Target, a Prevotellaceae protein containing a bacterial alpha-2-macroglobulin MG10 domain (possibly just one domain of it): MRRVIVPAESQGRGKAQAKVGEKVKVTLIITADRDYDFVKIVDKRAACLEPVNQLSGYQWGMECYVSPKDNTTNFYFNRLSKGKHFVEMEYYVDRKGDYQSGSCTAECTYSPEFGGRTEAYKMTVNN

Starting minibinder, 63 residues: SMEKIREKIKEFKGPDSRLILLIVFALLQGESLDVVSHDTGISKDKLSERYDEIKELVKKELQ

A model of the two together, with the target as the first chain:
């Protein structure tokens, strides 16, 4: 499992640098070795990232339910098929400073052998 | 097994049965019924009814 932050029009090569007000896209890359049912993904995002869409809801392109929270973004799947999956979320960068994220974790309660974790990323935000 | 859960969902009338299952899973994971109802536009009464109908089946079949 990997987590990649790519601003559409800004610089970025494994390091998250942004300006206040910029929109960034976080992509979660999950590789499943078989089909899994009822997968939960929790992304503990950097505190400077505010969800562009604050509402929970179904995301048709990803076939998941997305629940943005104060400090995390949660993703729920009825099924995650074997293969590589890209889960995307957009954020506004709302405060300058230096930030460190938590991990992003994937789990399946009913198939505990399934799991994944990313390392934290660092993000520097300038005016 | 997912077969029994999928058969139960076919009994739900409406085009959104897969969305309802996904929401029930989210509720089982601790999402707020009030927030889900507000954000999706589905009434709390309908969500609670669907949750009650299938929560034990989901727990039983996926234990």
């Amino acid at each position: 499992m990997r987590r990649v932050i790519v601003p559409a029009e800004s610089q970025g090569r494994g390091k998250a640098q942004a300006k206040v007000g910029e929109k960034v896209k976080v992509t979660l890359i999950i590789t499943a070795d078989r089909d899994y049912d009822f997968v939960k993904i929790v992304d503990k995002r950097a505190a400077c990232l505010e969800p562009v869409n604050q509402l929970s809801g179904y995301q048709w392109g990803m076939e998941c339910y997305v629940s943005p929270k104060d400090n995390t973004t949660n993703f729920y799947f009825n099924r995650l098929s074997k293969g590589k999956h890209f889960v995307e979320m957009e954020y506004y960068v709302d405060r300058k400073g230096d930030y460190q994220s938590g991990s992003c974790t994937a789990e399946c309660t009913y198939s505990p052998e399934f799991g994944g974790r990313t390392e934290a990323y660092k993000m520097t935000v300038n005016n | 097994s997912m077969e029994k859960i999928r058969e139960k969902i076919k009994e739900f009338k409406g085009p959104d049965s897969r969305l309802i299952l996904l929401i029930v899973f989210a509720l089982l994971q601790g999402e707020s019924l009030d927030v889900v109802s507000h954000d999706t536009g589905i009434s709390k009464d309908k969500l609670s009814e669907r949750y009650d109908e299938i929560k034990e089946l989901v727990k039983k079949e996926l234990q």

The target site was a face of strands rich in aromatics, including Phe38, Tyr58, Tyr65 and Tyr76, bordered by loops carrying Ser56, Trp60, Lys69, Asn78 and Tyr110. The binder laid its second helix across this face, with its other three helices at the edges. All structures were computed, and every change in binding reflects a model's assessment of the interface, not a measurement.

The first candidate, L22F, replaced a leucine in helix 2 that lay against the target's Tyr58, Cys64, Tyr65, Tyr76, Phe77 and Asn78. It was predicted to impair binding. The phenylalanine touched only Tyr58 and Trp60, and the binder's Arg18 lost its backbone hydrogen bond to target Asn78. The ring was probably too large for the leucine's space.

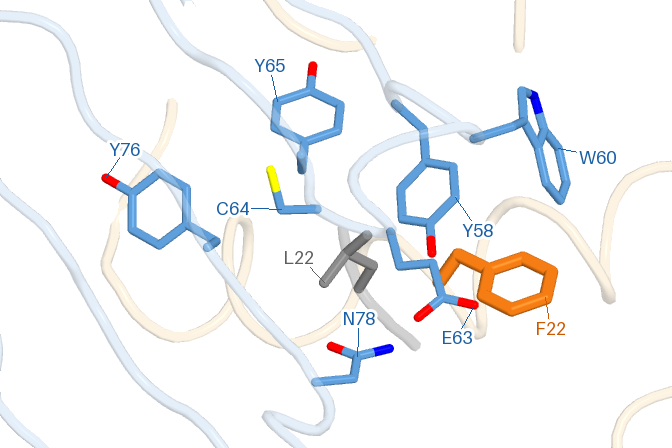
L22F near target Tyr58, Trp60, Tyr65, Tyr76 and Asn78, with the old side chain gray, the new one orange and target residues blue. The close-ups each come from a single predicted structure, whose polar contacts are dashed; the text follows the consensus of the predictions, so the two can differ.

Q29R changed a glutamine further along helix 2 that rested on the target's Lys40 and Tyr76. Computed binding fell sharply. The model could not place this candidate reliably, so repulsion between the arginine and Lys40 was only a plausible guess.

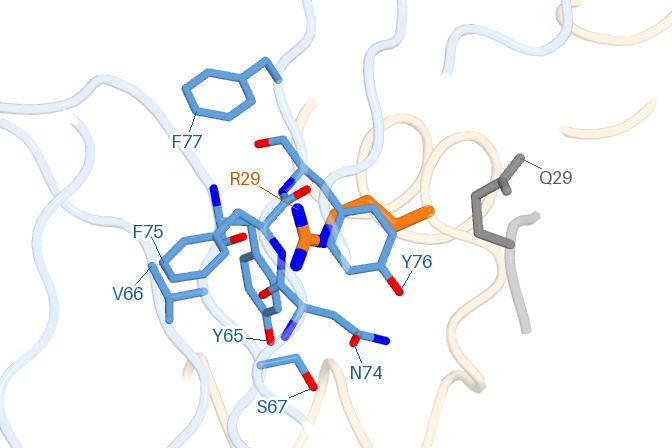
Q29R, laid onto the earlier design's pose, with target Tyr65, Ser67, Asn74 and Tyr76.

In helix 4, V58I enlarged a valine that only grazed the target's Phe38 and Tyr110. The mutation was expected to help. Isoleucine settled against both rings, its extra carbon apparently closing a small hydrophobic gap. This candidate became the parent sequence.

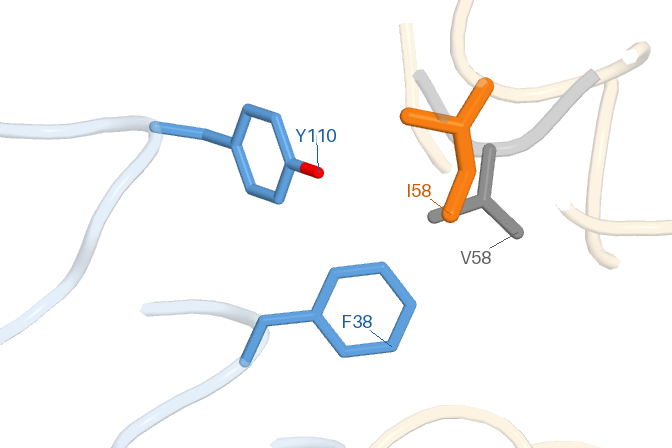
V58I beside target Phe38 and Tyr110.

L22S put a small polar residue in place of the leucine that lay among the target's Tyr58, Tyr65 and Tyr76 and made a backbone hydrogen bond to Asn78. Computed binding went up, and the mutation was carried forward. Serine kept only Tyr58 among the aromatic contacts, but hydrogen-bonded to both the backbone and side chain of Asn78. The binder's Arg18 also gained a salt bridge to target Glu63. These polar gains seemed to outweigh the lost packing.

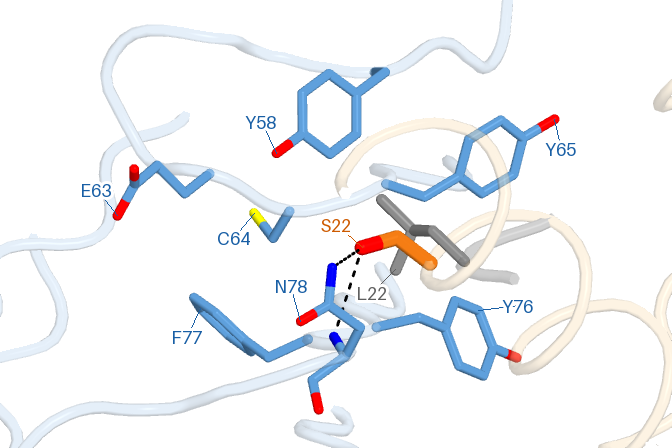
L22S among target Tyr58, Glu63, Tyr65, Tyr76 and Asn78.

E31K reversed the charge of a loop glutamate that hydrogen-bonded to the target's Ser67 and Tyr76 and formed a salt bridge with Lys69. By the model, this candidate was far less likely to bind. No dependable binding geometry emerged, but a lysine facing Lys69 would presumably turn attraction into repulsion.

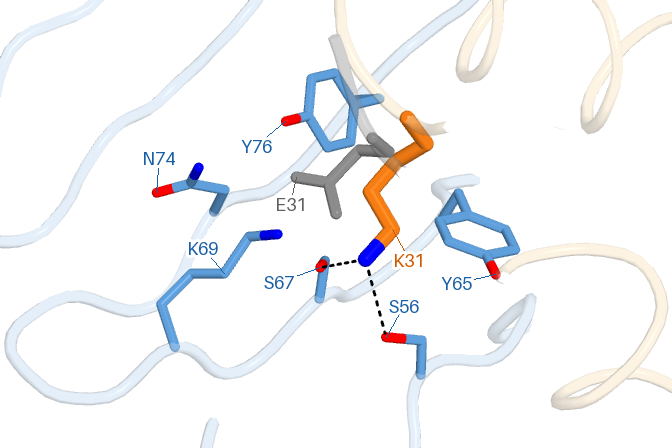
E31K with target Ser67, Lys69, Asn74 and Tyr76.

F25Y added a hydroxyl to the helix 2 ring that sat against the target's Phe38, Val39, Lys40 and Tyr76. It was expected to hurt badly. Tyrosine gained a hydrogen bond to the backbone of Phe38 but lost touch with Val39 and Lys40, suggesting that accommodating the hydroxyl pulled the ring out of a snug fit.

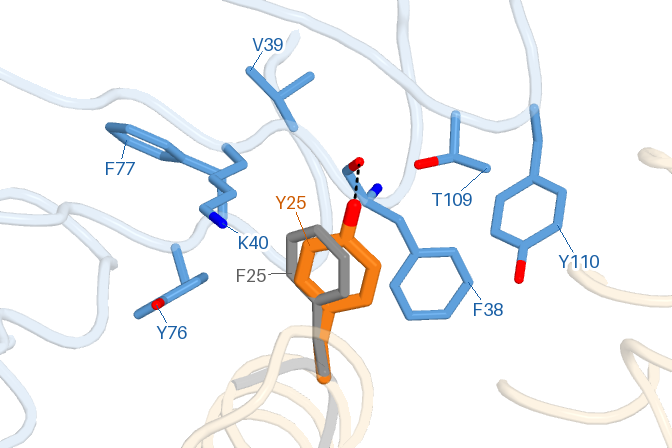
F25Y among target Phe38, Val39, Lys40 and Tyr76.

In helix 3, D39F replaced an aspartate that touched the target's Leu55 and hydrogen-bonded to the backbone and side chain of Ser56. The model predicted severely impaired binding. Phenylalanine merely leaned on Ser56, and the binder shifted, losing contacts with target Phe38, Trp60 and Tyr110. The hydrogen bonds had probably held this edge in register.

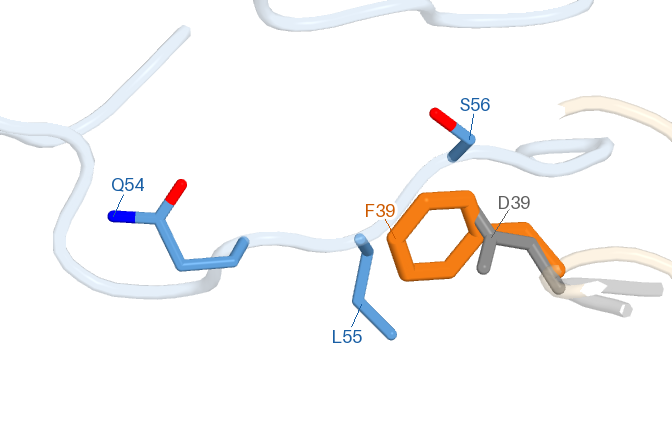
D39F beside target Gln54, Leu55 and Ser56.

V36I lengthened a helix 3 valine resting on the target's Tyr65. Computed binding stayed about level, and the parent sequence was kept. Isoleucine made the same contact, while the binder's Glu31 gained a hydrogen bond to target Asn74 and its Ala26 lost contact with Tyr65. Either branched side chain seemed to serve.

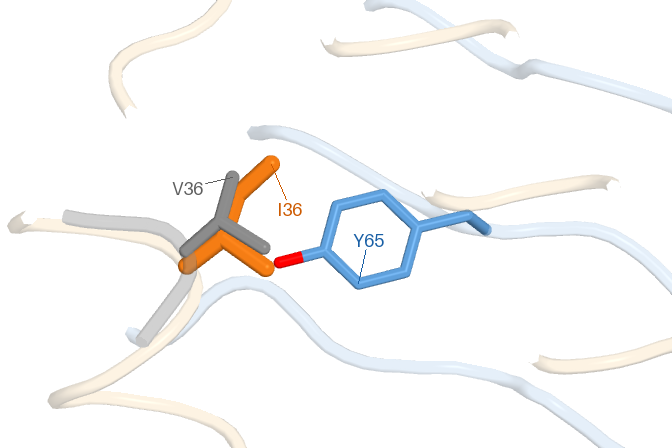
V36I beside target Tyr65.

S22Q substituted a longer polar side chain for the serine that touched the target's Tyr58 and hydrogen-bonded to Asn78. This was expected to hurt considerably. Glutamine kept Tyr58 but not the hydrogen bonds, and the salt bridge from binder Arg18 to target Glu63 disappeared. Taken with leucine and phenylalanine, this suggested that the position needed small size as well as polarity.

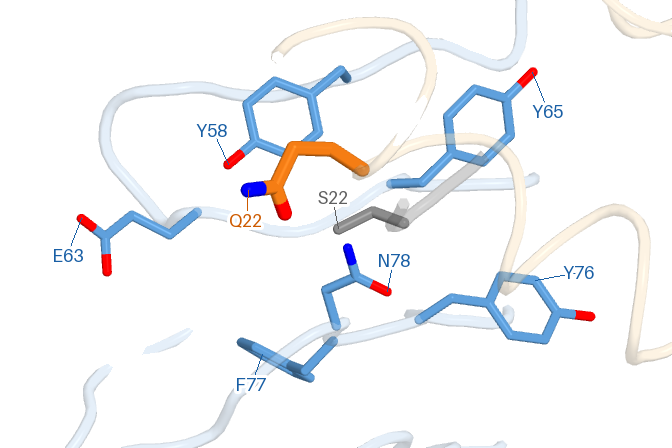
S22Q among target Tyr58, Glu63, Tyr76 and Asn78.

With Q29M, the glutamine against the target's Lys40 and Tyr76 became a methionine. The mutation was predicted to improve binding and joined the parent sequence. Methionine kept both neighbors. Elsewhere, binder Arg6 gained a hydrogen bond to target Asn78 and Arg18 reached Trp60, though some helix 1 packing was lost. An uncharged, nonpolar chain probably suited the tyrosine ring and the lysine's hydrocarbon stem better than glutamine or arginine did.

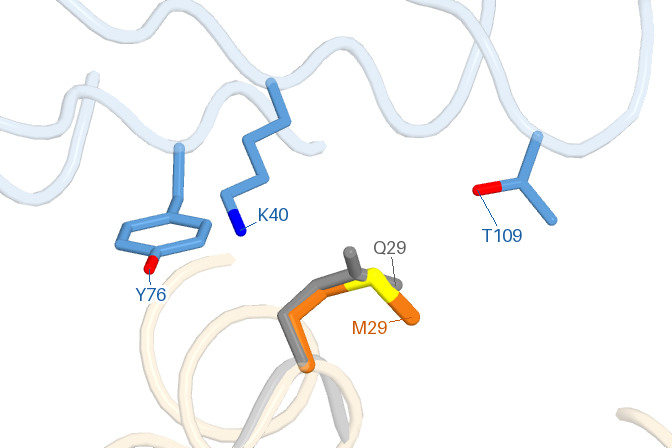
Q29M with target Lys40, Tyr76 and Thr109.

D39Y placed a tyrosine where the aspartate met the target's Leu55 and hydrogen-bonded to Ser56. Computed binding dropped steeply. Like phenylalanine, tyrosine touched Ser56 without bonding to it, so a hydroxyl on a bulky ring apparently could not stand in for a short carboxylate.

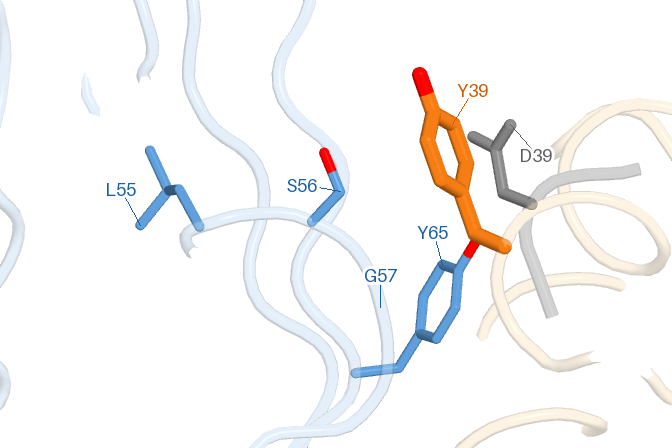
D39Y beside target Leu55, Ser56, Gly57 and Tyr65.

L19W enlarged a helix 2 leucine in contact with the target's Tyr58 and Trp60. The model made this candidate less likely to bind. Tryptophan reached the same rings, but the binder's Arg18 lost its salt bridge to target Glu63 and its backbone hydrogen bond to Asn78. The extra bulk may have displaced that neighbor.

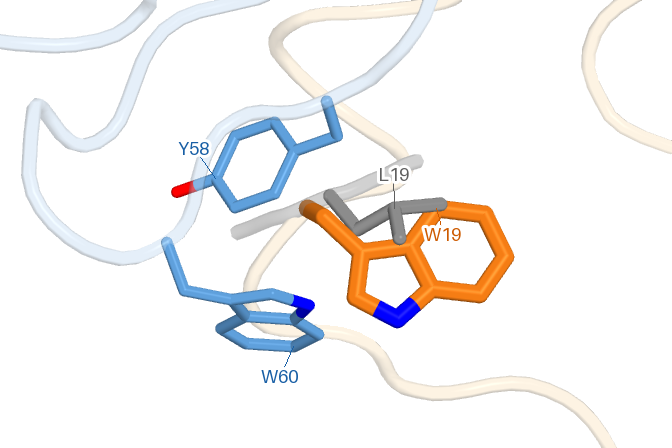
L19W with target Tyr58 and Trp60.

L33M altered a helix 3 leucine with no consistent target contact. It was expected to hurt. Methionine also stayed clear of the target, and the contacts offered no explanation.

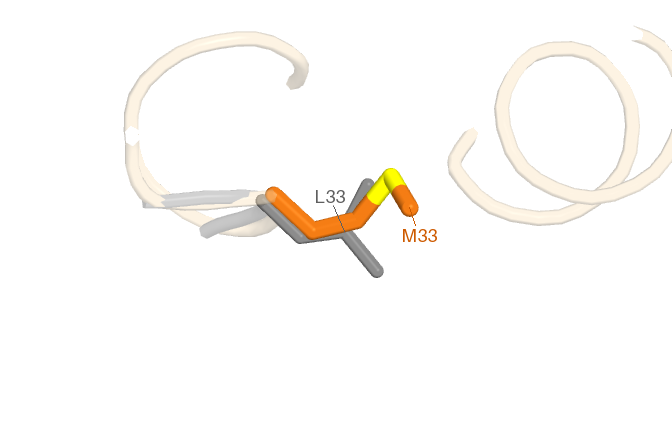
L33M, with no target residue close enough to be drawn.

Back in helix 2, L28Q replaced another leucine that had no lasting contact with the target. Computed binding went down. Glutamine just brushed target Tyr110, and the binder's Asp16 lost contact with Trp60. The leucine may have supported the binder's own fold, though the contacts could not establish that.

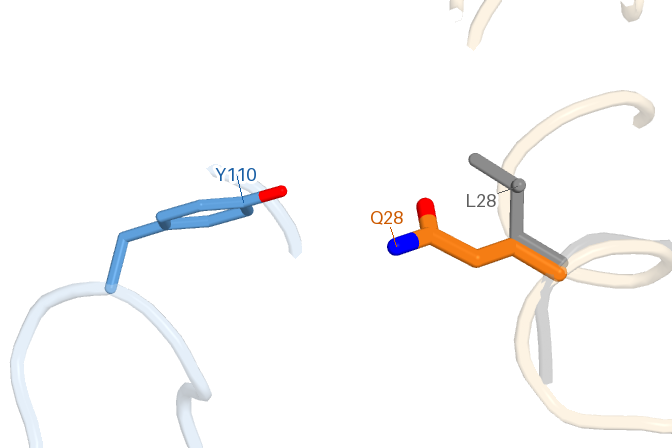
L28Q near target Tyr110.

K13A trimmed a lysine in the loop before helix 2, also without a regular target partner. The prediction was for impaired binding. Alanine stayed off the target too, but binder residues Asp16, Arg18 and Leu21 lost contacts with target Trp60, Asn78 and Phe38, respectively. Perhaps the loop helped position the start of the helix.

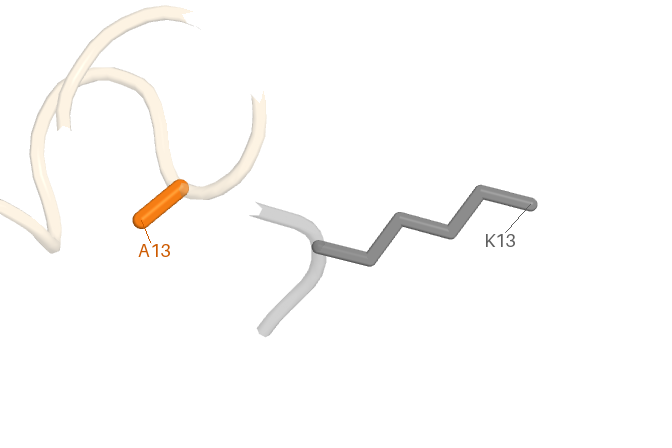
K13A, with the old binder laid onto the new pose and no target residue close enough to be drawn.

E31D shortened the glutamate that bonded to the target's Ser67, Asn74, Tyr76 and Lys69. This candidate was much less likely to bind, by the model. Aspartate kept the salt bridge and the hydrogen bonds to Ser67 and Tyr76, but lost the bond to Asn74 and the packing against Tyr76. Binder Arg6 also let go of target Asn78. Reach, as well as negative charge, seemed to matter.

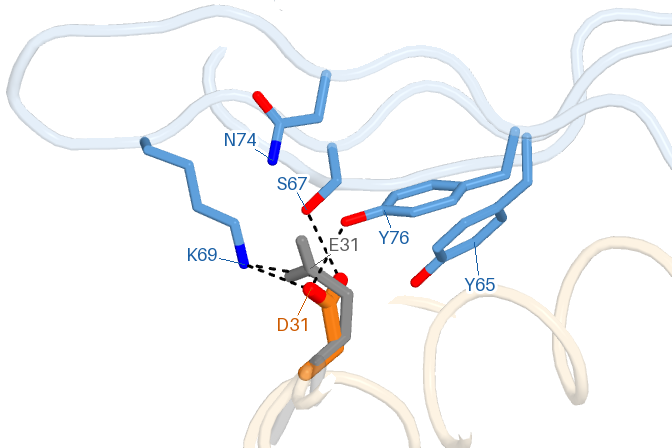
E31D with target Ser67, Lys69, Asn74 and Tyr76.

R18M removed the charge from a helix 2 arginine that lay against the target's Trp60, paired with Glu63 and made a backbone hydrogen bond to Asn78. It was predicted to impair binding greatly. Only the backbone bond survived, which suggested that the guanidinium group was needed to engage both the acid and the indole ring.

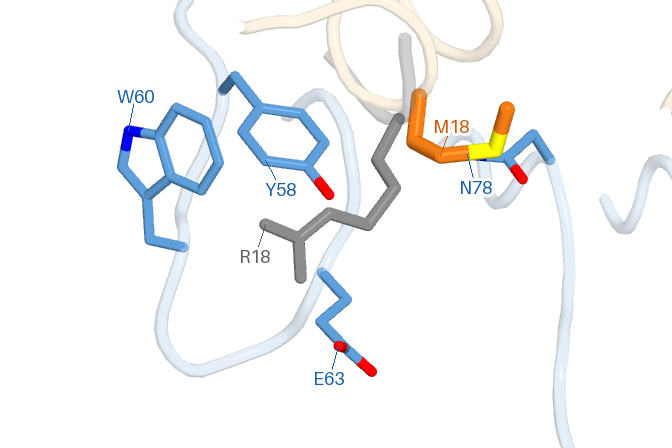
R18M with target Tyr58, Trp60, Glu63 and Asn78.

The best design combined V58I, L22S and Q29M. The model was confident of its interface, and its computed binding was far better than at the start.

Final sequence: SMEKIREKIKEFKGPDSRLILSIVFALLMGESLDVVSHDTGISKDKLSERYDEIKELIKKELQ

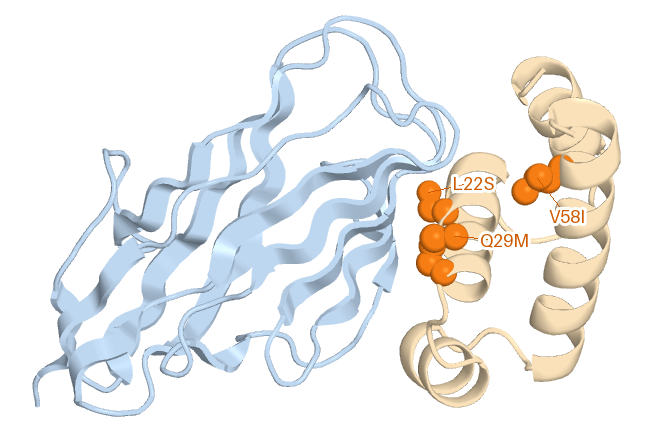
The final complex, with the target pale blue, the binder pale orange and the side chains that differ from the start shown as orange spheres.

For this target, the predictions favored a closely fitted nonpolar surface held in place by specific polar contacts. On the binder, that meant phenylalanine at 25 against target Phe38 and Tyr76, methionine at 29 against Lys40 and Tyr76, isoleucine at 58 against Phe38, leucine at 19 against Tyr58 and Trp60, and valine or isoleucine at 36 against Tyr65. The favored polar partners were arginine at 18 for target Glu63 and Trp60, a small serine at 22 for Asn78, a full-length glutamate at 31 for Lys69 and its neighbors, and aspartate at 39 for Ser56.

The predictions argued against larger aromatics at binder positions 19, 22 and 39, a hydroxyl on the ring at 25, positive charge at 29 or 31, and swaps at 22 or 31 that kept the polarity but changed the reach. They also favored leaving the binder's Lys13, Leu28 and Leu33 in place, even though none held steadily to the target.